# Fitting a minibinder to an AraC-family regulator

The surface covered by this 75-residue minibinder is a mostly helical patch on an AraC-family transcriptional regulator from Orrella dioscoreae. Every structure and binding outcome here is a computer prediction, not a measurement.

Target sequence: MPLASFLAEVASQDRLASLTRTDIGEASQQAAMLDCVERRYYQTASGSYHGRFERFAVSGLSFCRESQCRSIMRLIAMPDDLVTLFLPSDRSAMRVGVRELGPGTVAFQPGASQFDVYTRDESEVTFLLVDAQRFQRAALGMDEALWAPRLAQGGLLHLRNQDFLRQVVSQALQAAPQWLSTDQNADWQDSLARATLSALLQELGAAADAQEPGGRAFLGHLHAWRMASRARDFIEASVHRRLTVMDVCLELGVSRRTLQDVFHRVLDMNPVAYLRMVRLNRARQELCNPGLPLPTVGEIAARWGFLHPSQFSVDYQRMFGELPSQTLRRSAGLPVVPPRAAAPRPADRAGAHDARGR

Starting binder: GIEELVEEIKVAAKTNQLLAMVLMWELKEVIIRIKNKAKYEGEGEEEVEEVDKLKDDLIQFLKDKGLYDNFKESL

Predicted structure:
């Protein structure tokens, strides 16, 4: 197929350039803003949540930036058809997998990769998403000998000039509203995407692997991280059950004291608190996006393993700053603070309930 | 070629400042590669003169259009 015919076919089927820019009040909603990548975010520190998500998508390339004001745990699975370069700010305190990020360290993740990211308080991440086939074709065309062994390798890297890539993303996000409002000329979109992909490939091709720490202290930390990761995986697979810390200990074959030491070292919280945090976040995700027919708060609490509805409401309010009933009413399109004279009624947003009588 | 890249930069500099900046980054990498070859391998020394002339032409174009200050950090 001639290149011109291929490009015309792709352009006729692709979405036009777009900009998403929004503030977000809940961690799972922030994860959902990037609908092309499977992401699960858990808020890990109590308090109201404020995040921001920005994406300028053009010609199979996305220029992205996101921030949040609270500590979160991110679980990320890249689809087969996307690769990413992930550039956290130097002020963000982050761990990617087992590795604490040092200044100037970035992460590349190929298609089909899975990874976790733990961040403290405030963080900001600049990132690029690229169609994996386009990335592969350009990389192999640039230097097959260099790229053939590298295409499936993710890892932590030092780029020669990561500040340039941050600047490109920042400037693209800043300029996108004007470009989209004044001219829909596809030529600048394709040219920008092509030039940016070329710059990305040159930086990745020249990149050095971030130096791995070694020695007995790191090996001990790696062992703790692996154990915490196994515990996390078991909890994720079992979150809908009445799971106890003892169940986690039995599954992993460790004492409660060992599990507690591991969780404090890796996650900065004890296992009881971690399990509660996961359940509260899963319940909040369902409260924010309930199915049909509209469930009660009690049904949601029970589904996520809470035995005592009043204690669930107390724990939920402490963690998120509102009652679970307030969250559910907002998502169903009902008044969050009901007027004394009019008891709220009924509605689910998605078809069983209308916008008002829902 | 490098001549085509320089012409692409000239067009972009008038209409799309970010595209011009990214293309100038590509030009800078090409120039570094050519100069390193000449300095450390003794190859392509006449290419060094050609790319210096093209870079000077680009700089003069940007000055003539009042755009040089926008891009001098990229050059």

The binder initially makes contact mainly through its second helix, where L18, L19, M21, V22, L23 and W25 lie against target residues between F164 and E203. Each variant is built on the running best and compared with it, beginning with the starting design.

## 1. L18F and V22N

Suppose the binder carries L18F and V22N. Would its predicted binding be poorer?

Yes, far poorer. Binder L18 sits among target V168, Q171, A172, W179 and L192, while V22, a helical turn along, rests on target V168 and A195. The variant cannot be placed reliably, so its contacts are unknown. Burying a polar asparagine against nonpolar residues may be costly, but its effect cannot be separated from that of the larger ring.

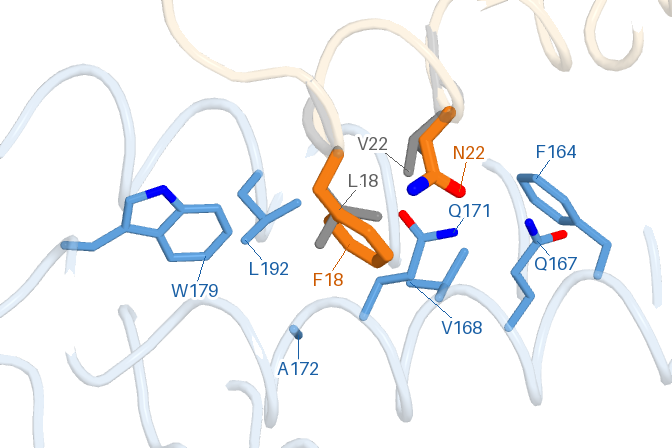
L18F and V22N, overlaid on the earlier pose near target V168, W179 and L192, with old side chains gray, new ones orange and target residues blue. These views use one predicted model apiece and draw its polar contacts as dashes; the text counts only contacts that most of the models share.

## 2. L18W, L19Y and M21Q

What is the expected effect of L18W, L19Y and M21Q on binding?

It is likely much impaired. Besides replacing L18, the variant alters binder L19, which lies against target S191 and L192, and M21, which meets target F164, Q167, V168 and Q171. No dependable arrangement emerges. Two bulky neighboring rings may crowd the interface, and glutamine offers less nonpolar surface than methionine.

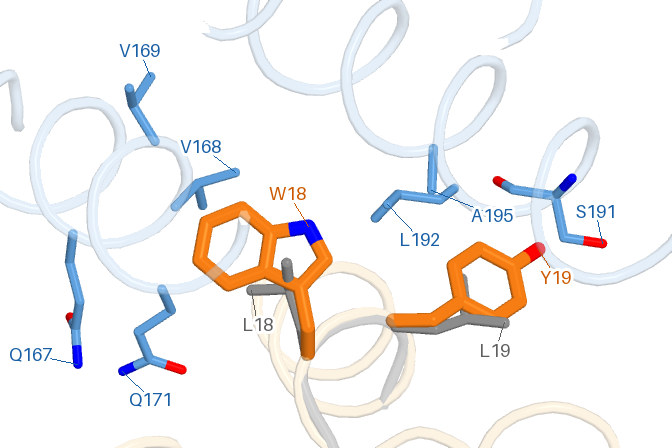
L18W and L19Y, overlaid on the earlier pose near target V168, Q171, S191 and L192.

## 3. Q17P

Is the Q17P variant predicted to be a weaker or stronger partner?

Weaker, it appears. Binder Q17 has no persistent contact with the target, yet proline leaves the binding pose uncertain. Contacts do not explain this. Proline lacks a backbone amide hydrogen and restricts the chain, so it may distort the second helix just before L18.

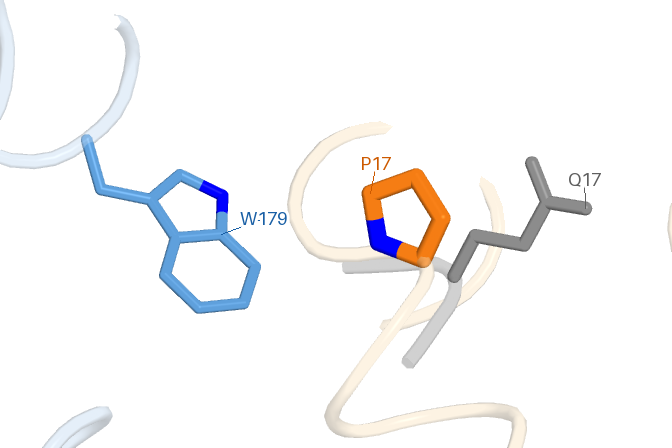
Q17P, shown with target W179.

## 4. L19P, M21Y and W25L

Is the prediction for L19P, M21Y and W25L together better, worse or a tie?

Worse, by a wide margin. Along with L19 and M21, the binder gives up W25, whose broad ring lies against target F164, A199, Q202 and E203. The variant has no trustworthy pose. Proline within the helix and a smaller side chain at position 25 are both plausible causes, though no mutation is tested alone.

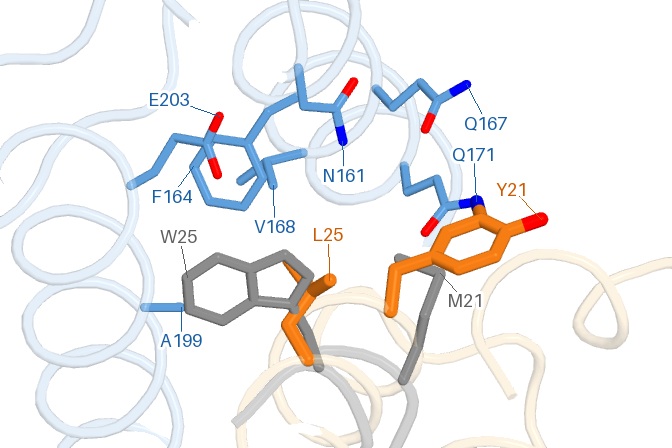
M21Y and W25L, shown with target F164, Q167, Q171, A199 and E203.

## 5. L19K and E26K

If L19K and E26K are present, is the binder expected to bind more poorly?

Yes, much more poorly. Binder L19 covers target S191 and L192, whereas E26 only grazes target A195 and S198. Where the lysines would sit is unresolved, but a charge is probably a poor replacement for leucine-to-leucine packing. The starting design remains the running best.

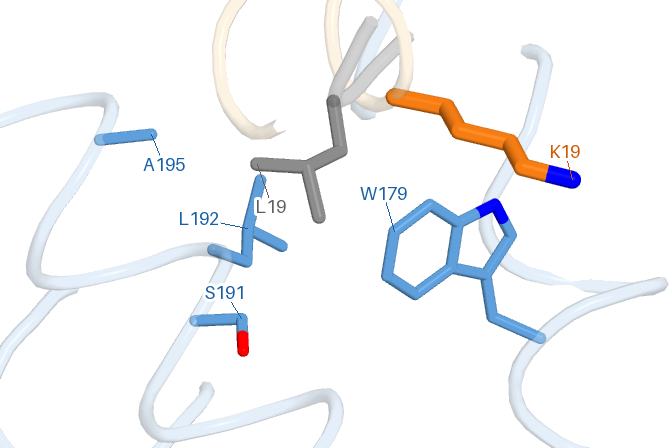
L19K, shown with target W179, S191, L192 and A195.

## 6. L23M and E29F

How is binding expected to change with L23M and E29F?

It is likely much improved, and both mutations carry forward. Binder E29 forms a salt bridge with target R160 but also lies near the like charge of target E203. F29 instead rests against target N161, F164, A199, Q202 and E203. Binder L23 contacts target A195, while M23 only brushes R194 and A195.

The rest of the helix adjusts: L18 trades target V168 for A175, V22 gains target L192 and T196, and M21 loses target F164 and Q167. Relief of repulsion and new packing at position 29 could explain the gain, although M23 may contribute.

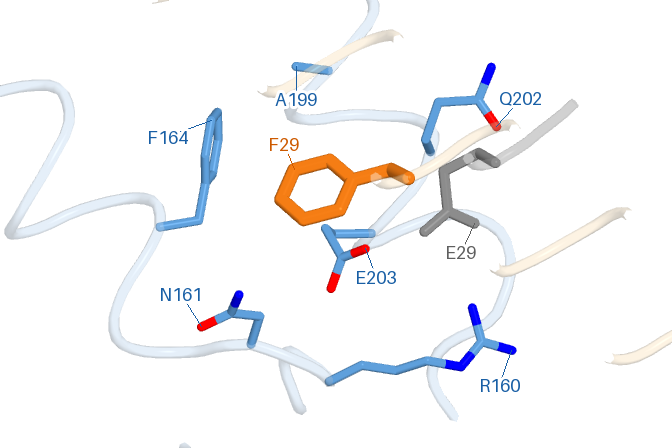
E29F, shown with target R160, F164, A199, Q202 and E203.

## 7. L18N

Does L18N make a weaker or stronger partner in the model?

A weaker one, it seems. Binder L18 occupies a nonpolar pocket formed by target A172, A175, W179 and L192. With asparagine, the binder takes a different pose, in which N18 hydrogen-bonds to target T182 and leans on W188. The pocket apparently suits a hydrophobic side chain better than an amide.

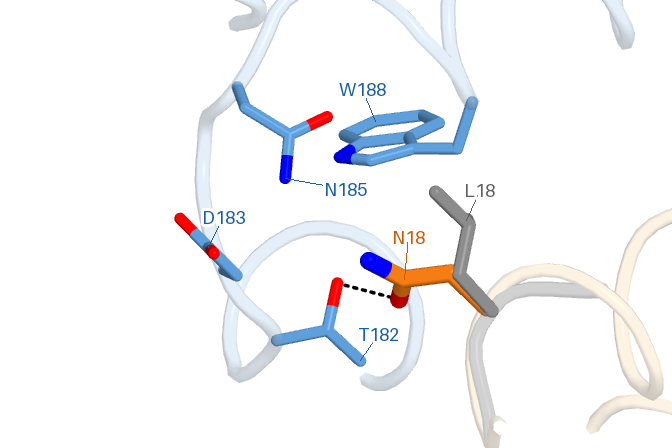
L18N near target T182, N185 and W188, with the old binder overlaid on the new pose.

## 8. T15P

Which describes the computed result of T15P: better, worse or tie?

Better, so P15 joins the running best. Binder T15, in the loop before the second helix, makes only slight contact with target W188, and P15 has no lasting contact in this variant. The contacts therefore do not account for the gain. Proline may stiffen the loop in a useful shape.

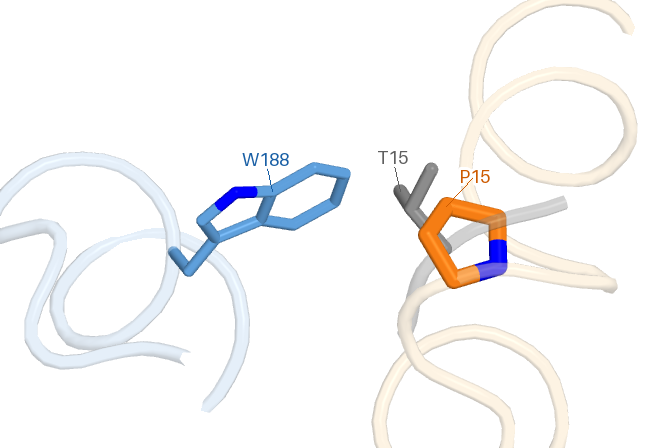
T15P, shown with target W188.

## 9. L18F, F29G and V30H

Suppose L18F, F29G and V30H are introduced. Would modelled binding suffer?

No, it improves, and all three are kept. Binder F18 retains the leucine's contacts with target A172, A175, W179 and L192 and adds Q171. G29 gives up the ring's packing and merely skims target Q202, while H30 keeps the backbone hydrogen bond that V30 makes to that residue.

A better-filled pocket is a reasonable explanation, but F18 is not isolated here. The result does show that a ring at position 29 is dispensable in this setting. It also casts suspicion on V22N in the first variant, though the background differs.

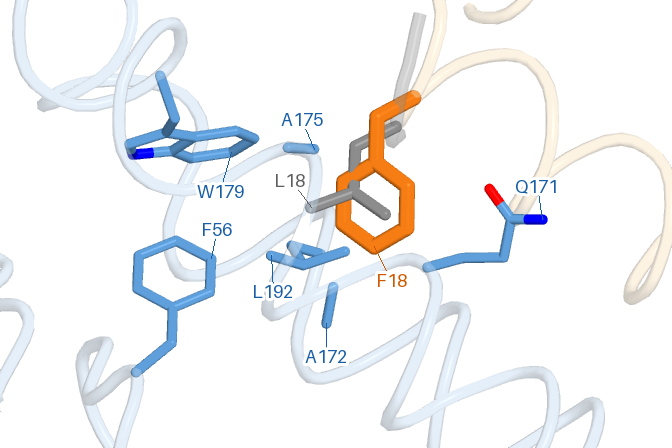
L18F, shown with target Q171, A172, A175, W179 and L192.

## 10. L19K and I32M

What binding outcome is expected from L19K with I32M?

Likely a severe impairment. Binder L19 now nestles against target W188, S191 and L192, whereas I32 hardly reaches target R160. The variant finds no convincing placement. Both variants containing L19K fare very badly, which suggests that this surface resists a buried charge.

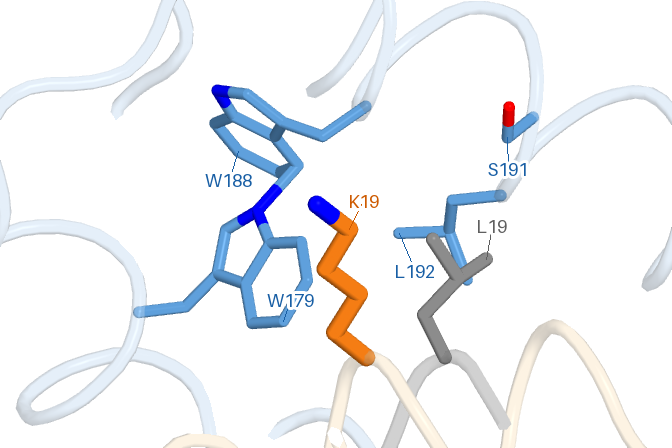
L19K, shown with target W179, W188, S191 and L192.

## 11. I32E and E45I

Is the variant with I32E and E45I a weaker or stronger predicted partner?

Apparently neither, and the running best stands. Binder E32 turns a marginal contact with target R160 into a salt bridge. Position 45, in the binder's third helix, has no consistent target contact before or after. The new ion pair may only repay the cost of taking its charges partly out of water.

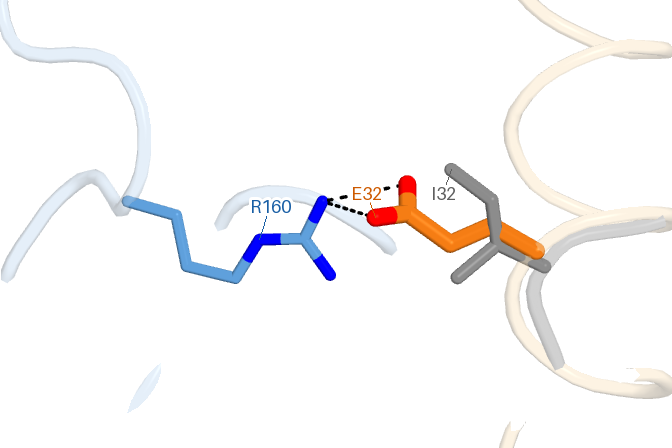
I32E, shown with target R160.

## 12. F18V and E26K

Do F18V and E26K come out better, worse or tied in the prediction?

Worse. Binder V18 stays in the pocket, losing target Q171 and touching F56, but probably fills it less well. In the running best, binder E26 forms a salt bridge with target R194, lies against A195 and S198, and hydrogen-bonds to S198. K26 keeps that hydrogen bond but loses the bridge, reaching target A199 and Q202 and making a backbone hydrogen bond to the latter.

Among other shifts, binder E8 loses its own bridge to target R194, and binder V22 leaves target L192. Either the smaller side chain or the reversed charge could be responsible.

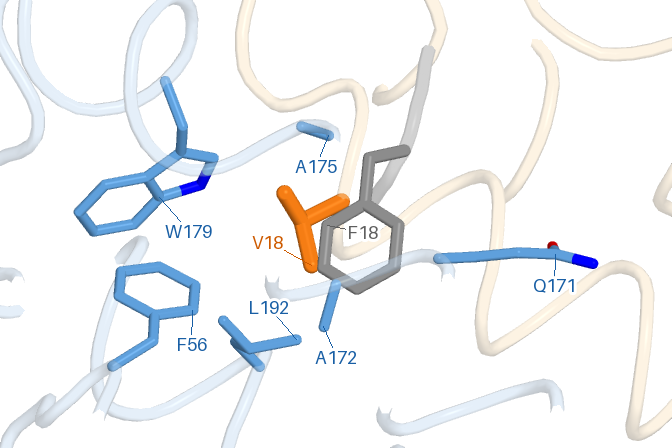
F18V, shown with target F56, A172, A175, W179 and L192.

## 13. M21K and I32E

With M21K and I32E in place, would predicted binding be poorer?

No, about as good as before, and neither mutation is kept. Binder M21 rests on target Q171, and K21 hydrogen-bonds to it instead, perhaps an even exchange. Binder E8 gains a hydrogen bond to target S191 and L19 reaches target W179, while binder N16 loses its bond to target N185. This time E32 holds no stable contact, so its bridge to target R160 looks unreliable.

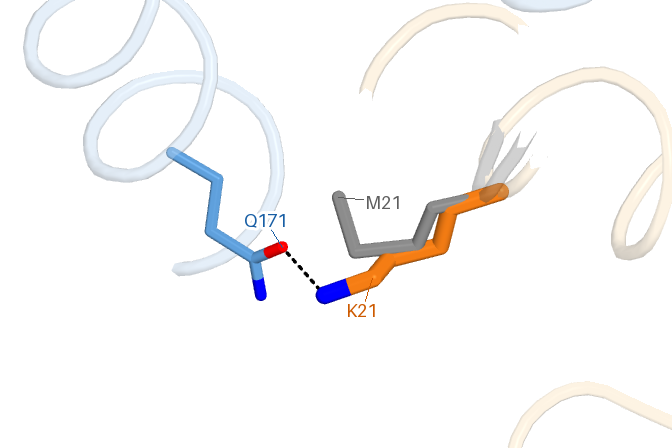
M21K, shown with target Q171.

## 14. L5I, F18L and L19E

How are L5I, F18L and L19E expected to affect binding relative to the running best?

They likely impair it greatly, and the binder adopts another pose. In its first helix, L5 lightly touches target R194, a contact that I5 lacks. Binder L18 lies against target W179, T182 and W188, away from most of the pocket that F18 fills. Binder E19 loses the leucine's hold on target W188, S191 and L192. Since leucine serves at position 18 in earlier running bests, the charge at position 19 is the likeliest cause.

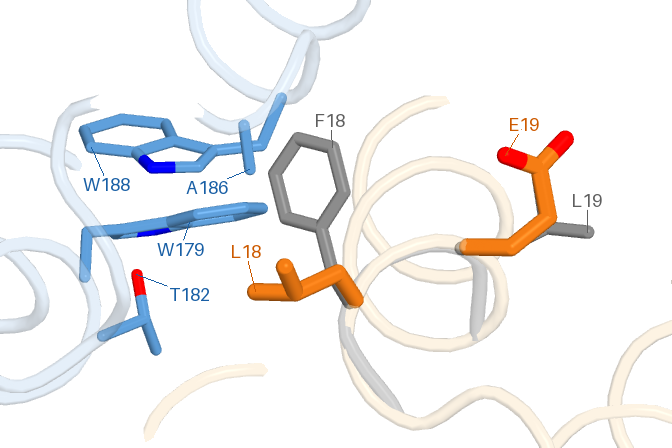
F18L and L19E near target W179, T182 and W188, with the old binder overlaid on the new pose.

## What this target wants from a binder

The best design overall is variant 9, which is predicted to bind far better than the start. It carries T15P, L18F, L23M, E29G and V30H.

Final sequence: GIEELVEEIKVAAKPNQFLAMVMMWELKGHIIRIKNKAKYEGEGEEEVEEVDKLKDDLIQFLKDKGLYDNFKESL

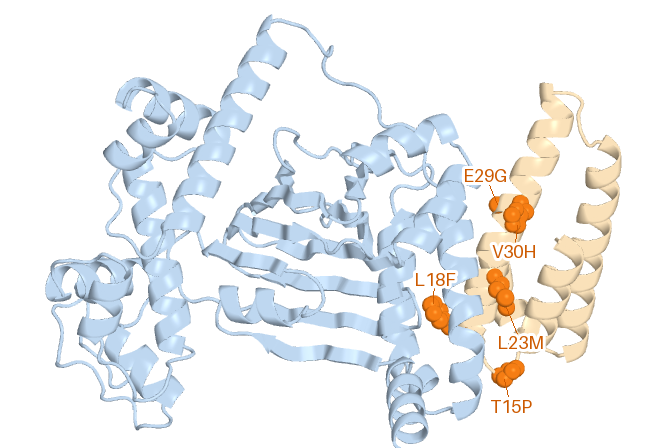
The final complex, with the target pale blue, the binder pale orange and side chains that differ from the start as orange spheres.

The predictions favor a helix with a hydrophobic face. Binder position 18 suits phenylalanine or leucine in the pocket of target A172, A175, W179 and L192. Position 19 suits leucine against target W188, S191 and L192, and every variant replacing it fares far worse, though always with other mutations present. Binder V22 and W25 extend this face toward target A195 and F164, respectively.

Around that core, the predictions favor proline at loop position 15 and designs that keep binder E8 and E26 paired with target R194. The better designs also lack an acid at position 29, near target E203. Binder positions 21 and 32 appear to tolerate charge without benefiting from it. The changes to avoid are proline within the contact helix, charge at position 19, a polar side chain at 18, and probably a small one at 18 or a polar one at 22.